Designing a nanobody against an anti-sigma factor

The target is an anti-sigma factor from Betaproteobacteria, or possibly one domain of that protein. The site combines a strand near the start of the chain, the neighboring loops and an adjacent helical surface.

Target sequence: MTEREGVKMVMQGNLDMDTVPVLYATGLKHLAGADLHVDFSRVEAVDSAAVSMLLGWARTAQRGQRELRVAGLPDDLLSLARLYGVDELLPRQSE

Starting nanobody (VHH): QVQLQESGGGLVQPGGSLRLSCAASGTIDYNALLGWYRQAPGKERELVASIRDNIAIAYAESVEGRFTISRDNVKNTLYLQMNSLKPEDTAMYYCRDDKSDSWGQGTQVTVSS

The structures are models, and every call on whether binding rises or falls comes from computation, with no experiment to confirm it. Numbering runs sequentially along each chain and follows no antibody scheme. All mutations are in the nanobody, and each round is compared with the baseline, the best design so far.

Round 1. Problem: What does L33F, in CDR1, do to binding? Solution: It is predicted to be deleterious. Like leucine, the phenylalanine rests against target T26, so the larger ring finds no new partner. Binder S50 and N54 lose their hydrogen bonds to target H30 and Q12, and binder A56 leaves target M9. The ring may be awkward to accommodate, though these losses need not be the cause. The starting design remains the baseline.

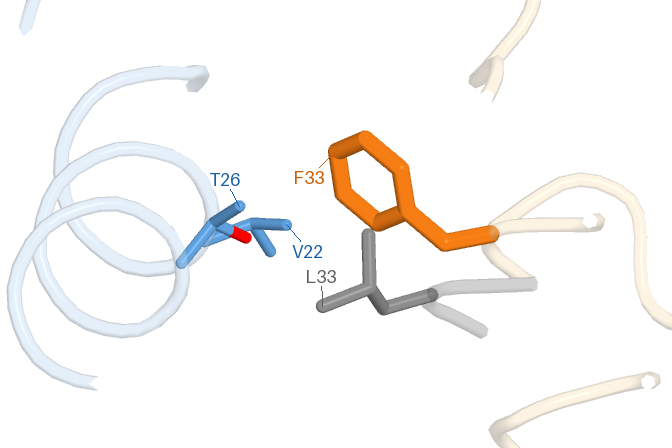
L33F beside target V22 and T26, with the old side chain gray, the new one orange and target residues blue. Only one of the repeated predictions is pictured each time, with dashes for its possible hydrogen bonds; some don't hold up in repeat predictions, and the text doesn't count them.

Round 2. Problem: How does the nanobody fare with S50I/A56I in CDR2 and D98R in CDR3? Solution: Predicted binding is much weaker, and the model cannot place the binder reliably. In the baseline, S50 hydrogen-bonds to target H30, A56 touches target M9, and D98 forms a salt bridge with target K29. Isoleucine cannot make that hydrogen bond and arginine could repel the lysine, but the effects cannot be separated. None is kept.

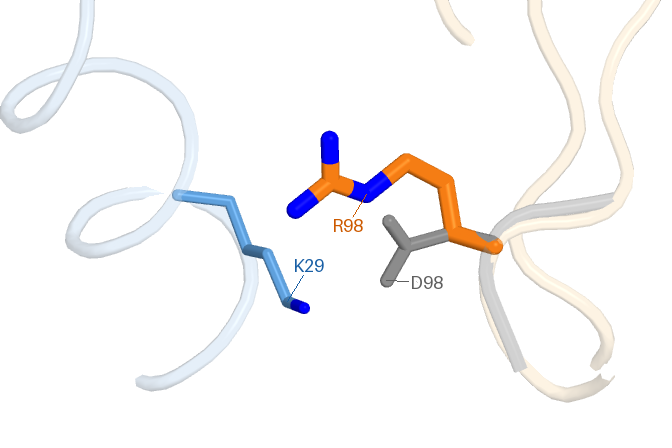
D98R near target K29, with the variant laid onto the earlier design's pose.

Round 3. Problem: What follows from I55N/I57W/D98M, spanning CDR2 and CDR3? Solution: Predicted affinity decreases. N55 keeps the backbone bond to target Q12 but gives up isoleucine's hydrophobic contact with target L23. M98 still reaches target K29, without a salt bridge, and binder R52 loses its hydrogen bond to target T26. W57 spreads across target V10, Q12 and R42, which apparently does not offset the losses. The baseline stays.

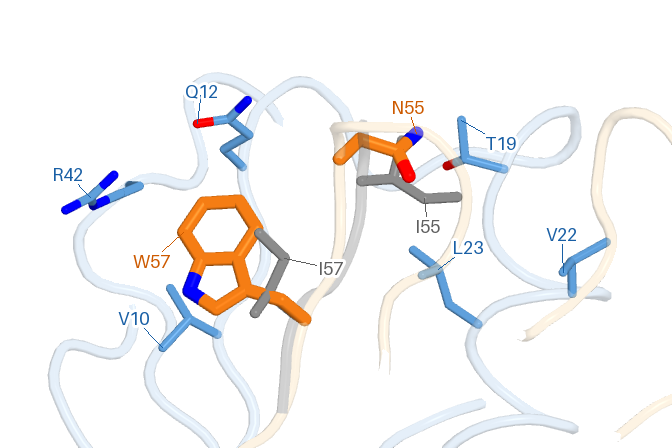
I55N and I57W among target V10, Q12, L23 and R42.

Round 4. Problem: What is the effect of N54V/Y59S in CDR2 together with D98A? Solution: The variant is predicted to bind far more weakly. No trustworthy complex emerges, so its contacts are unknown. The baseline bonds from N54 to target Q12 and from Y59 to target K8 use the binder's backbone and could in principle survive. Alanine cannot pair with the charge of target K29, but the blame cannot be assigned. The set is dropped.

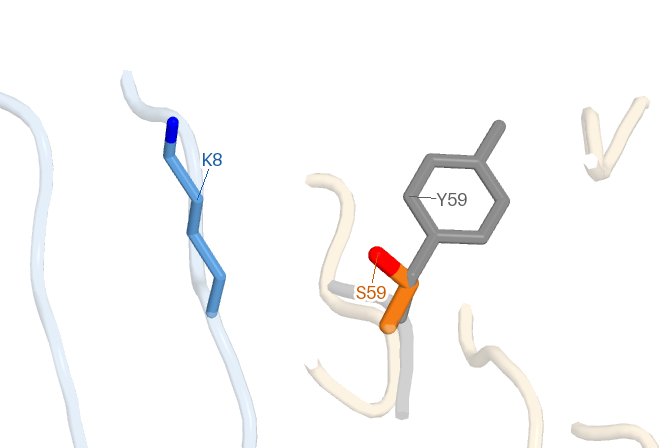
Y59S next to target K8.

Round 5. Problem: How do the adjacent CDR2 mutations A58S/Y59R affect binding? Solution: Together they are predicted to be neutral. Serine gives up alanine's contact with target M9 and hydrogen-bonds to target H30, while binder S50 loses its bond to that histidine. R59 preserves the backbone pairing with target K8. Among other shifts, binder R96 comes close to the like charge of target K29. Gains and losses may roughly cancel, and the baseline is unchanged.

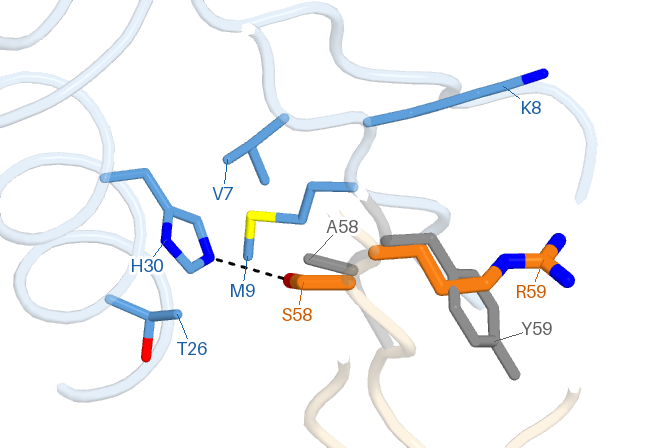
A58S and Y59R with target K8, M9 and H30.

Round 6. Problem: What does Y59R do alone? Solution: Predicted affinity decreases sharply, and the binding position becomes uncertain. Tyrosine pairs with target K8 through its backbone, and an arginine here might be repelled by K8 or nearby target R42. Yet the same mutation is tolerated alongside A58S, so repulsion is at best a partial account, and the contacts do not explain the difference. Y59 stays.

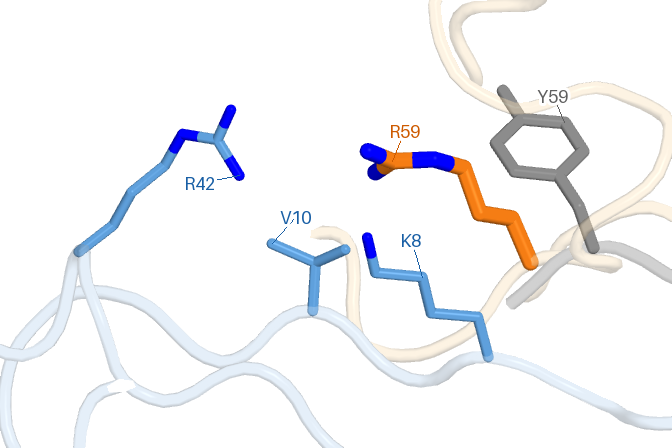
Y59R near target K8, V10 and R42.

Round 7. Problem: Where does I55G/A56V in CDR2, combined with D98L, lead? Solution: The combination is predicted to be strongly deleterious, with no dependable placement on the target. Glycine removes the side chain that meets target L23, valine adds bulk beside target M9, and leucine removes the charge facing target K29. Any of these could contribute, and none is carried forward.

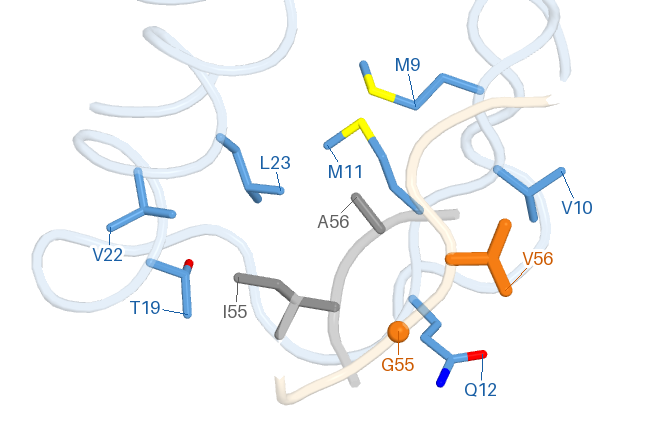
I55G and A56V near target M9, Q12 and L23, with the variant laid onto the earlier design's pose.

Round 8. Problem: What happens with I55F/A56Y/Y59R, all in CDR2? Solution: Predicted binding is far weaker, and the model settles on no convincing arrangement. Aromatic rings replace the smaller side chains facing target L23 and M9, which could crowd the interface. However, Y59R alone gives a similar result, so the rings cannot be convicted on this evidence. The baseline holds.

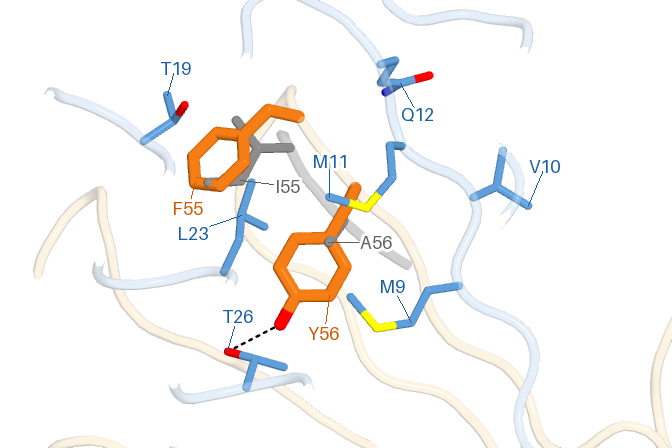
I55F and A56Y among target M9, M11, T19 and L23.

Round 9. Problem: How does A58V, in CDR2, compare with the baseline? Solution: Predicted affinity is about the same. Valine keeps alanine's contacts with target M9 and H30 and also reaches target V7. Meanwhile binder L47 leaves V7, binder L33 leaves target T26, and binder S50 loses its bond to H30. There seems to be room for a branched side chain, with no net gain here, so it is not adopted.

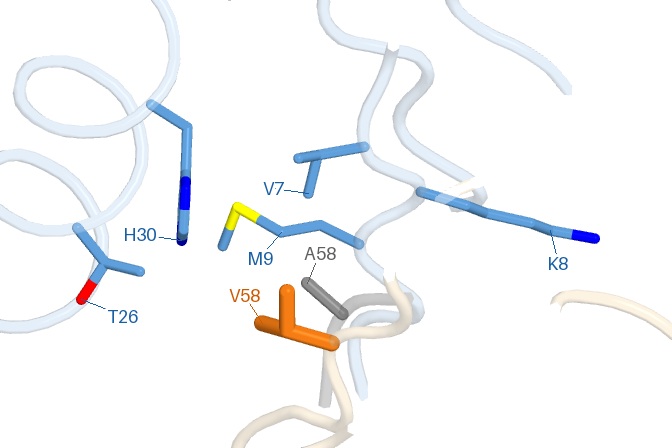
A58V with target V7, M9 and H30.

Round 10. Problem: What comes of L33E in CDR1? Solution: This mutation is predicted to be beneficial. Leucine's contact with target T26 gives way to a salt bridge between the glutamate and target K29. Binder S50, N54 and A56 lose the same contacts as in round 1, so those losses alone do not decide the outcome. The new charge pair is the likely source of the gain. L33E enters the baseline.

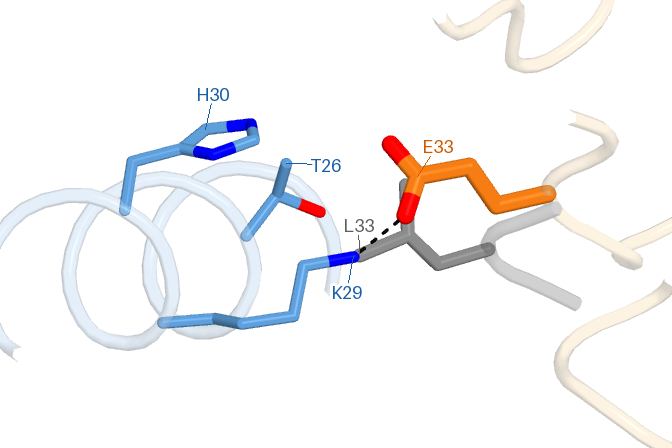
L33E beside target T26, K29 and H30.

Round 11. Problem: What does the CDR2 pair I55L/A58I do on this baseline? Solution: The variant is predicted to bind more tightly. L55 touches target T19 as well as L23, and I58 sits against target V7, M9 and H30, which alanine only grazes in the baseline. Binder E33 gains a hydrogen bond to H30, and binder N54 and A56 recover their contacts with target Q12 and M9. Fuller hydrophobic packing plausibly helps, though neither mutation earns the credit alone. Both are carried forward.

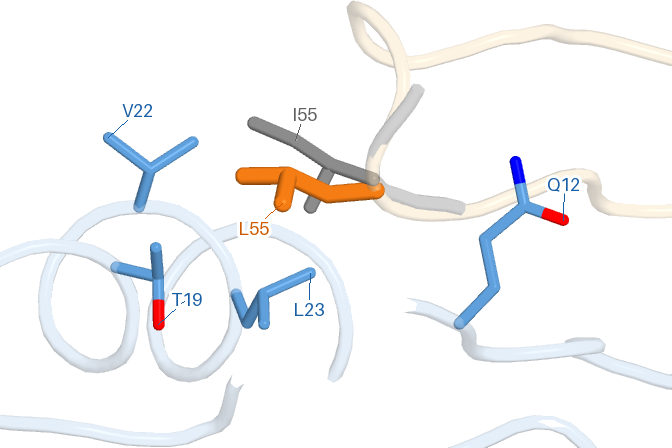
I55L among target Q12, T19, V22 and L23.

Round 12. Problem: How does binding respond to E33V in CDR1 with Y59K in CDR2? Solution: A large decrease in affinity is predicted. Valine makes no lasting contact with the target, forfeiting the salt bridge to K29 and the hydrogen bond to H30. K59 keeps the backbone pairing with target K8, while binder I58 shifts from target V7 to T26. Losing the glutamate fits the lesson of round 10, but the added lysine may also cost something. Neither is kept.

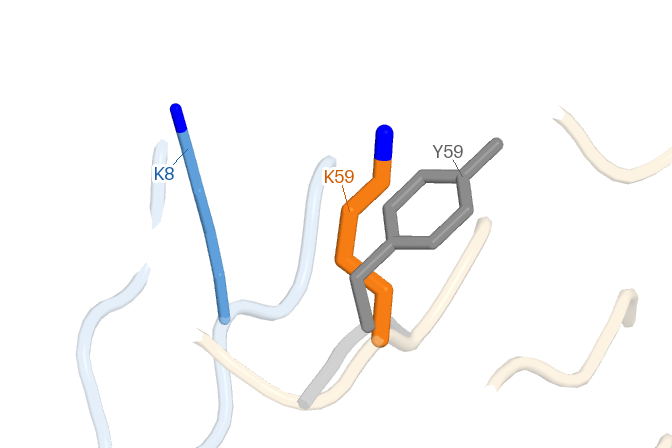
Y59K next to target K8.

Round 13. Problem: What changes with N54D in CDR2 and K99Y in CDR3? Solution: Predicted binding is essentially unchanged. D54 makes the same backbone hydrogen bond to target Q12 as asparagine, and neither lysine nor tyrosine at position 99 engages the target consistently. These side chains appear to do little at the interface, and the baseline stays.

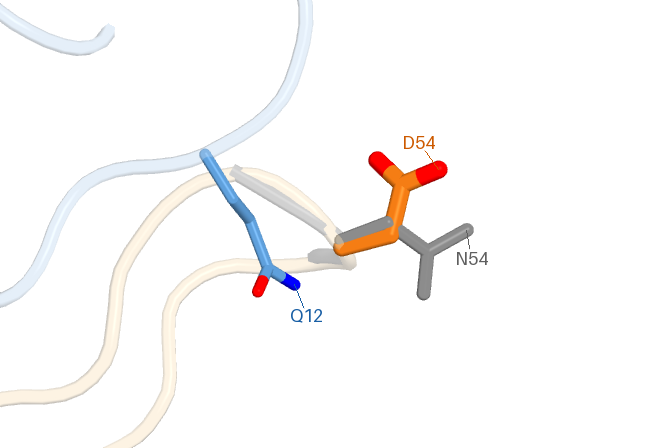
N54D beside target Q12.

Round 14. Problem: What is the result of L55F in CDR2? Solution: The nanobody is predicted to bind more weakly. Phenylalanine retains the backbone bond to target Q12 and the packing against target T19 and L23, so the contacts do not explain the decline. A broad, rigid ring may suit this helical surface less well than an aliphatic side chain. L55 remains.

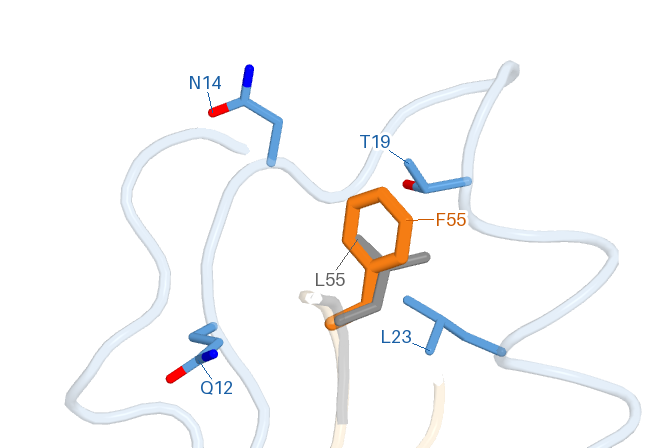
L55F with target Q12, N14, T19 and L23.

Round 15. Problem: How does I57G/Y59H, in CDR2, perform? Solution: The pair is predicted to be neutral. Backbone pairing with target V10 and K8 survives, even with no side chain at position 57. Histidine now leans on K8, and framework E64 of the binder stops packing against it. This suggests that position 57 contributes mainly through its backbone. The baseline is retained.

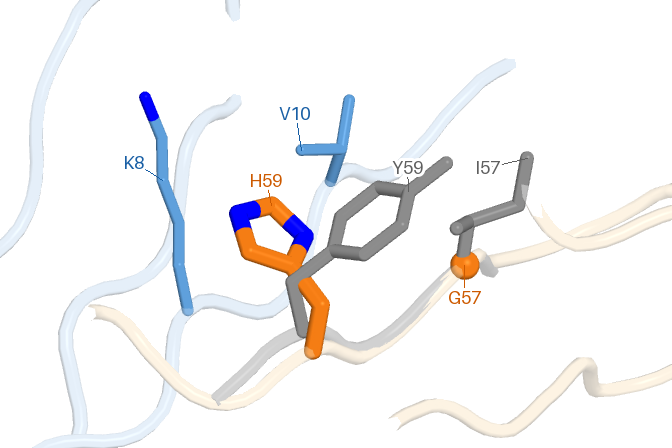
I57G and Y59H opposite target V10 and K8.

Round 16. Problem: What does N54D do without K99Y? Solution: Predicted affinity hardly moves. The hydrogen bond to target Q12 persists, as expected for a bond made by the binder's backbone. The added negative charge finds no evident partner, and the mutation is not adopted.

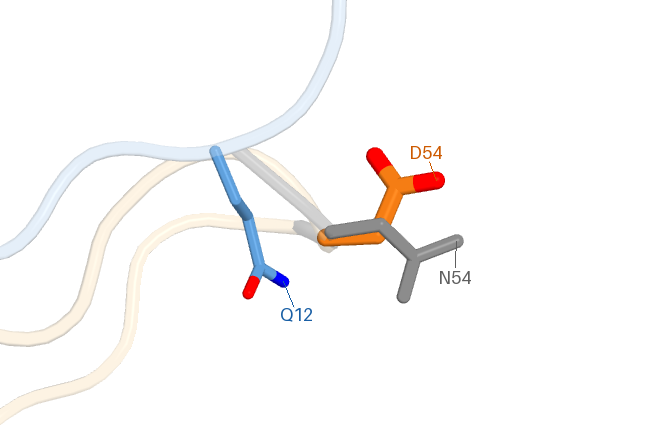
N54D alone, near target Q12.

Round 17. Problem: What is the effect of R52V/N54S/I57E across CDR2? Solution: Predicted binding is stronger. Arginine's contact with target V22 and hydrogen bond to target T26 give way to valine packing against T26. S54 and E57 keep the backbone bonds to target Q12 and V10. Framework E61 of the binder gains a backbone bond to target E5 and leaves target V7. A more negative binder may suit a site bearing K8, K29 and R42, but E57 shows no salt bridge and no mutation is isolated. All three join the baseline.

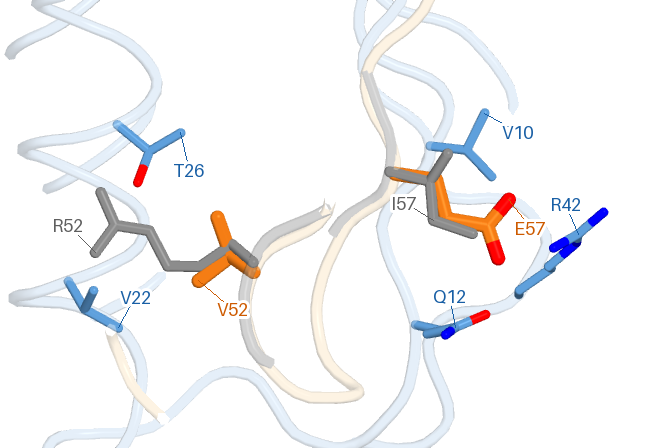
R52V and I57E with target V10, V22, T26 and R42.

Round 18. Problem: How does I58V, in CDR2, affect the current baseline? Solution: It is predicted to make little difference. The shorter valine still meets target V7, M9 and H30. Binder E61 and S62 lose their hydrogen bonds to target E5, which suggests that these bonds add little. I58 stays.

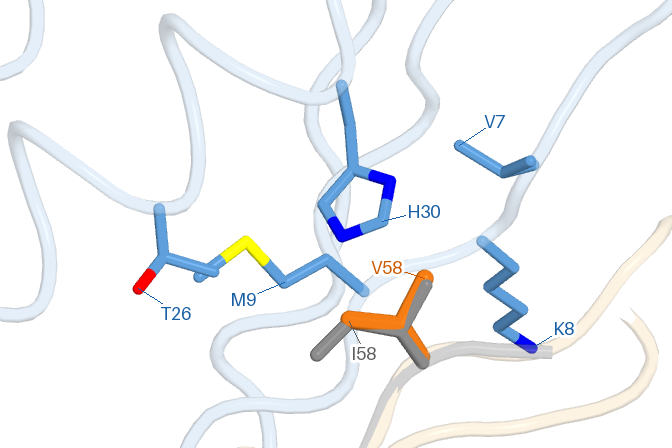
I58V among target V7, M9 and H30.

Round 19. Problem: What happens when L55I restores the original CDR2 residue? Solution: The reversal is predicted to be neutral. Isoleucine keeps the backbone bond to target Q12 and reaches target T19 and L23, although binder A56 and E61 lose contact with target M9 and E5. Either aliphatic isomer appears to serve here, and L55 is retained.

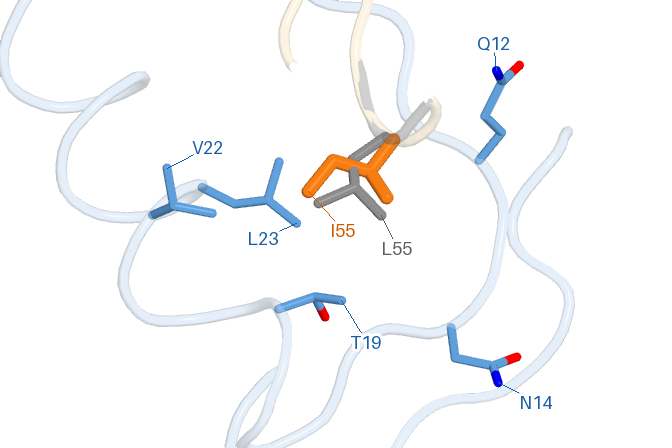
L55I beside target Q12, T19 and L23.

The best design overall comes from round 17 and carries L33E/R52V/N54S/I55L/I57E/A58I. It is predicted to bind far more tightly than the starting nanobody, and its interface is modelled with confidence.

Final sequence: QVQLQESGGGLVQPGGSLRLSCAASGTIDYNAELGWYRQAPGKERELVASIVDSLAEIYAESVEGRFTISRDNVKNTLYLQMNSLKPEDTAMYYCRDDKSDSWGQGTQVTVSS

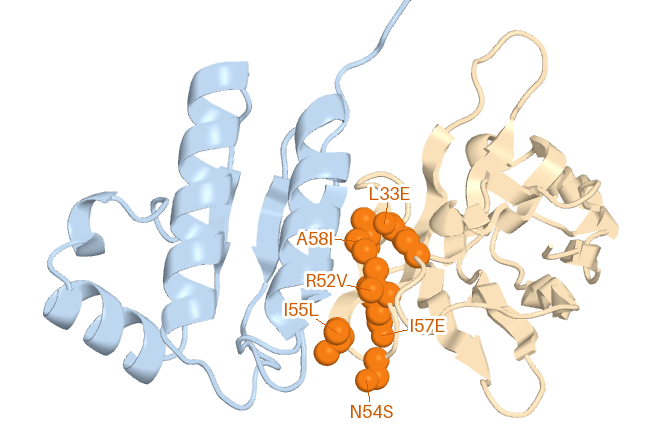
The whole final complex, with the target pale blue, the binder pale orange and the side chains that differ from the start as orange spheres.

What does this target want from a binder? The predictions favor a CDR2 whose backbone pairs with target Q12, V10 and K8 through positions 55, 57 and 59. Framework E61 continues the pairing at target G6, and E64 forms a salt bridge with K8. The side chains at 54 and 57 tolerate some variation.

Beside that strand, the predictions favor aliphatic side chains: leucine or isoleucine at 55 against target T19 and L23, and isoleucine or valine at 58 against target V7, M9 and H30. Valine at 52, facing target T26, is supported only as part of a combination.

The clearest single preference is glutamate at 33, pairing with target K29 and bonding to H30. D98 pairs with the same lysine, and every variant replacing it is predicted to bind more weakly, though always with other mutations present. The predictions argue against phenylalanine at 33 or 55, and for caution with added bulk at 56 or positive charge at 59, where the evidence is mixed or comes from combined mutations.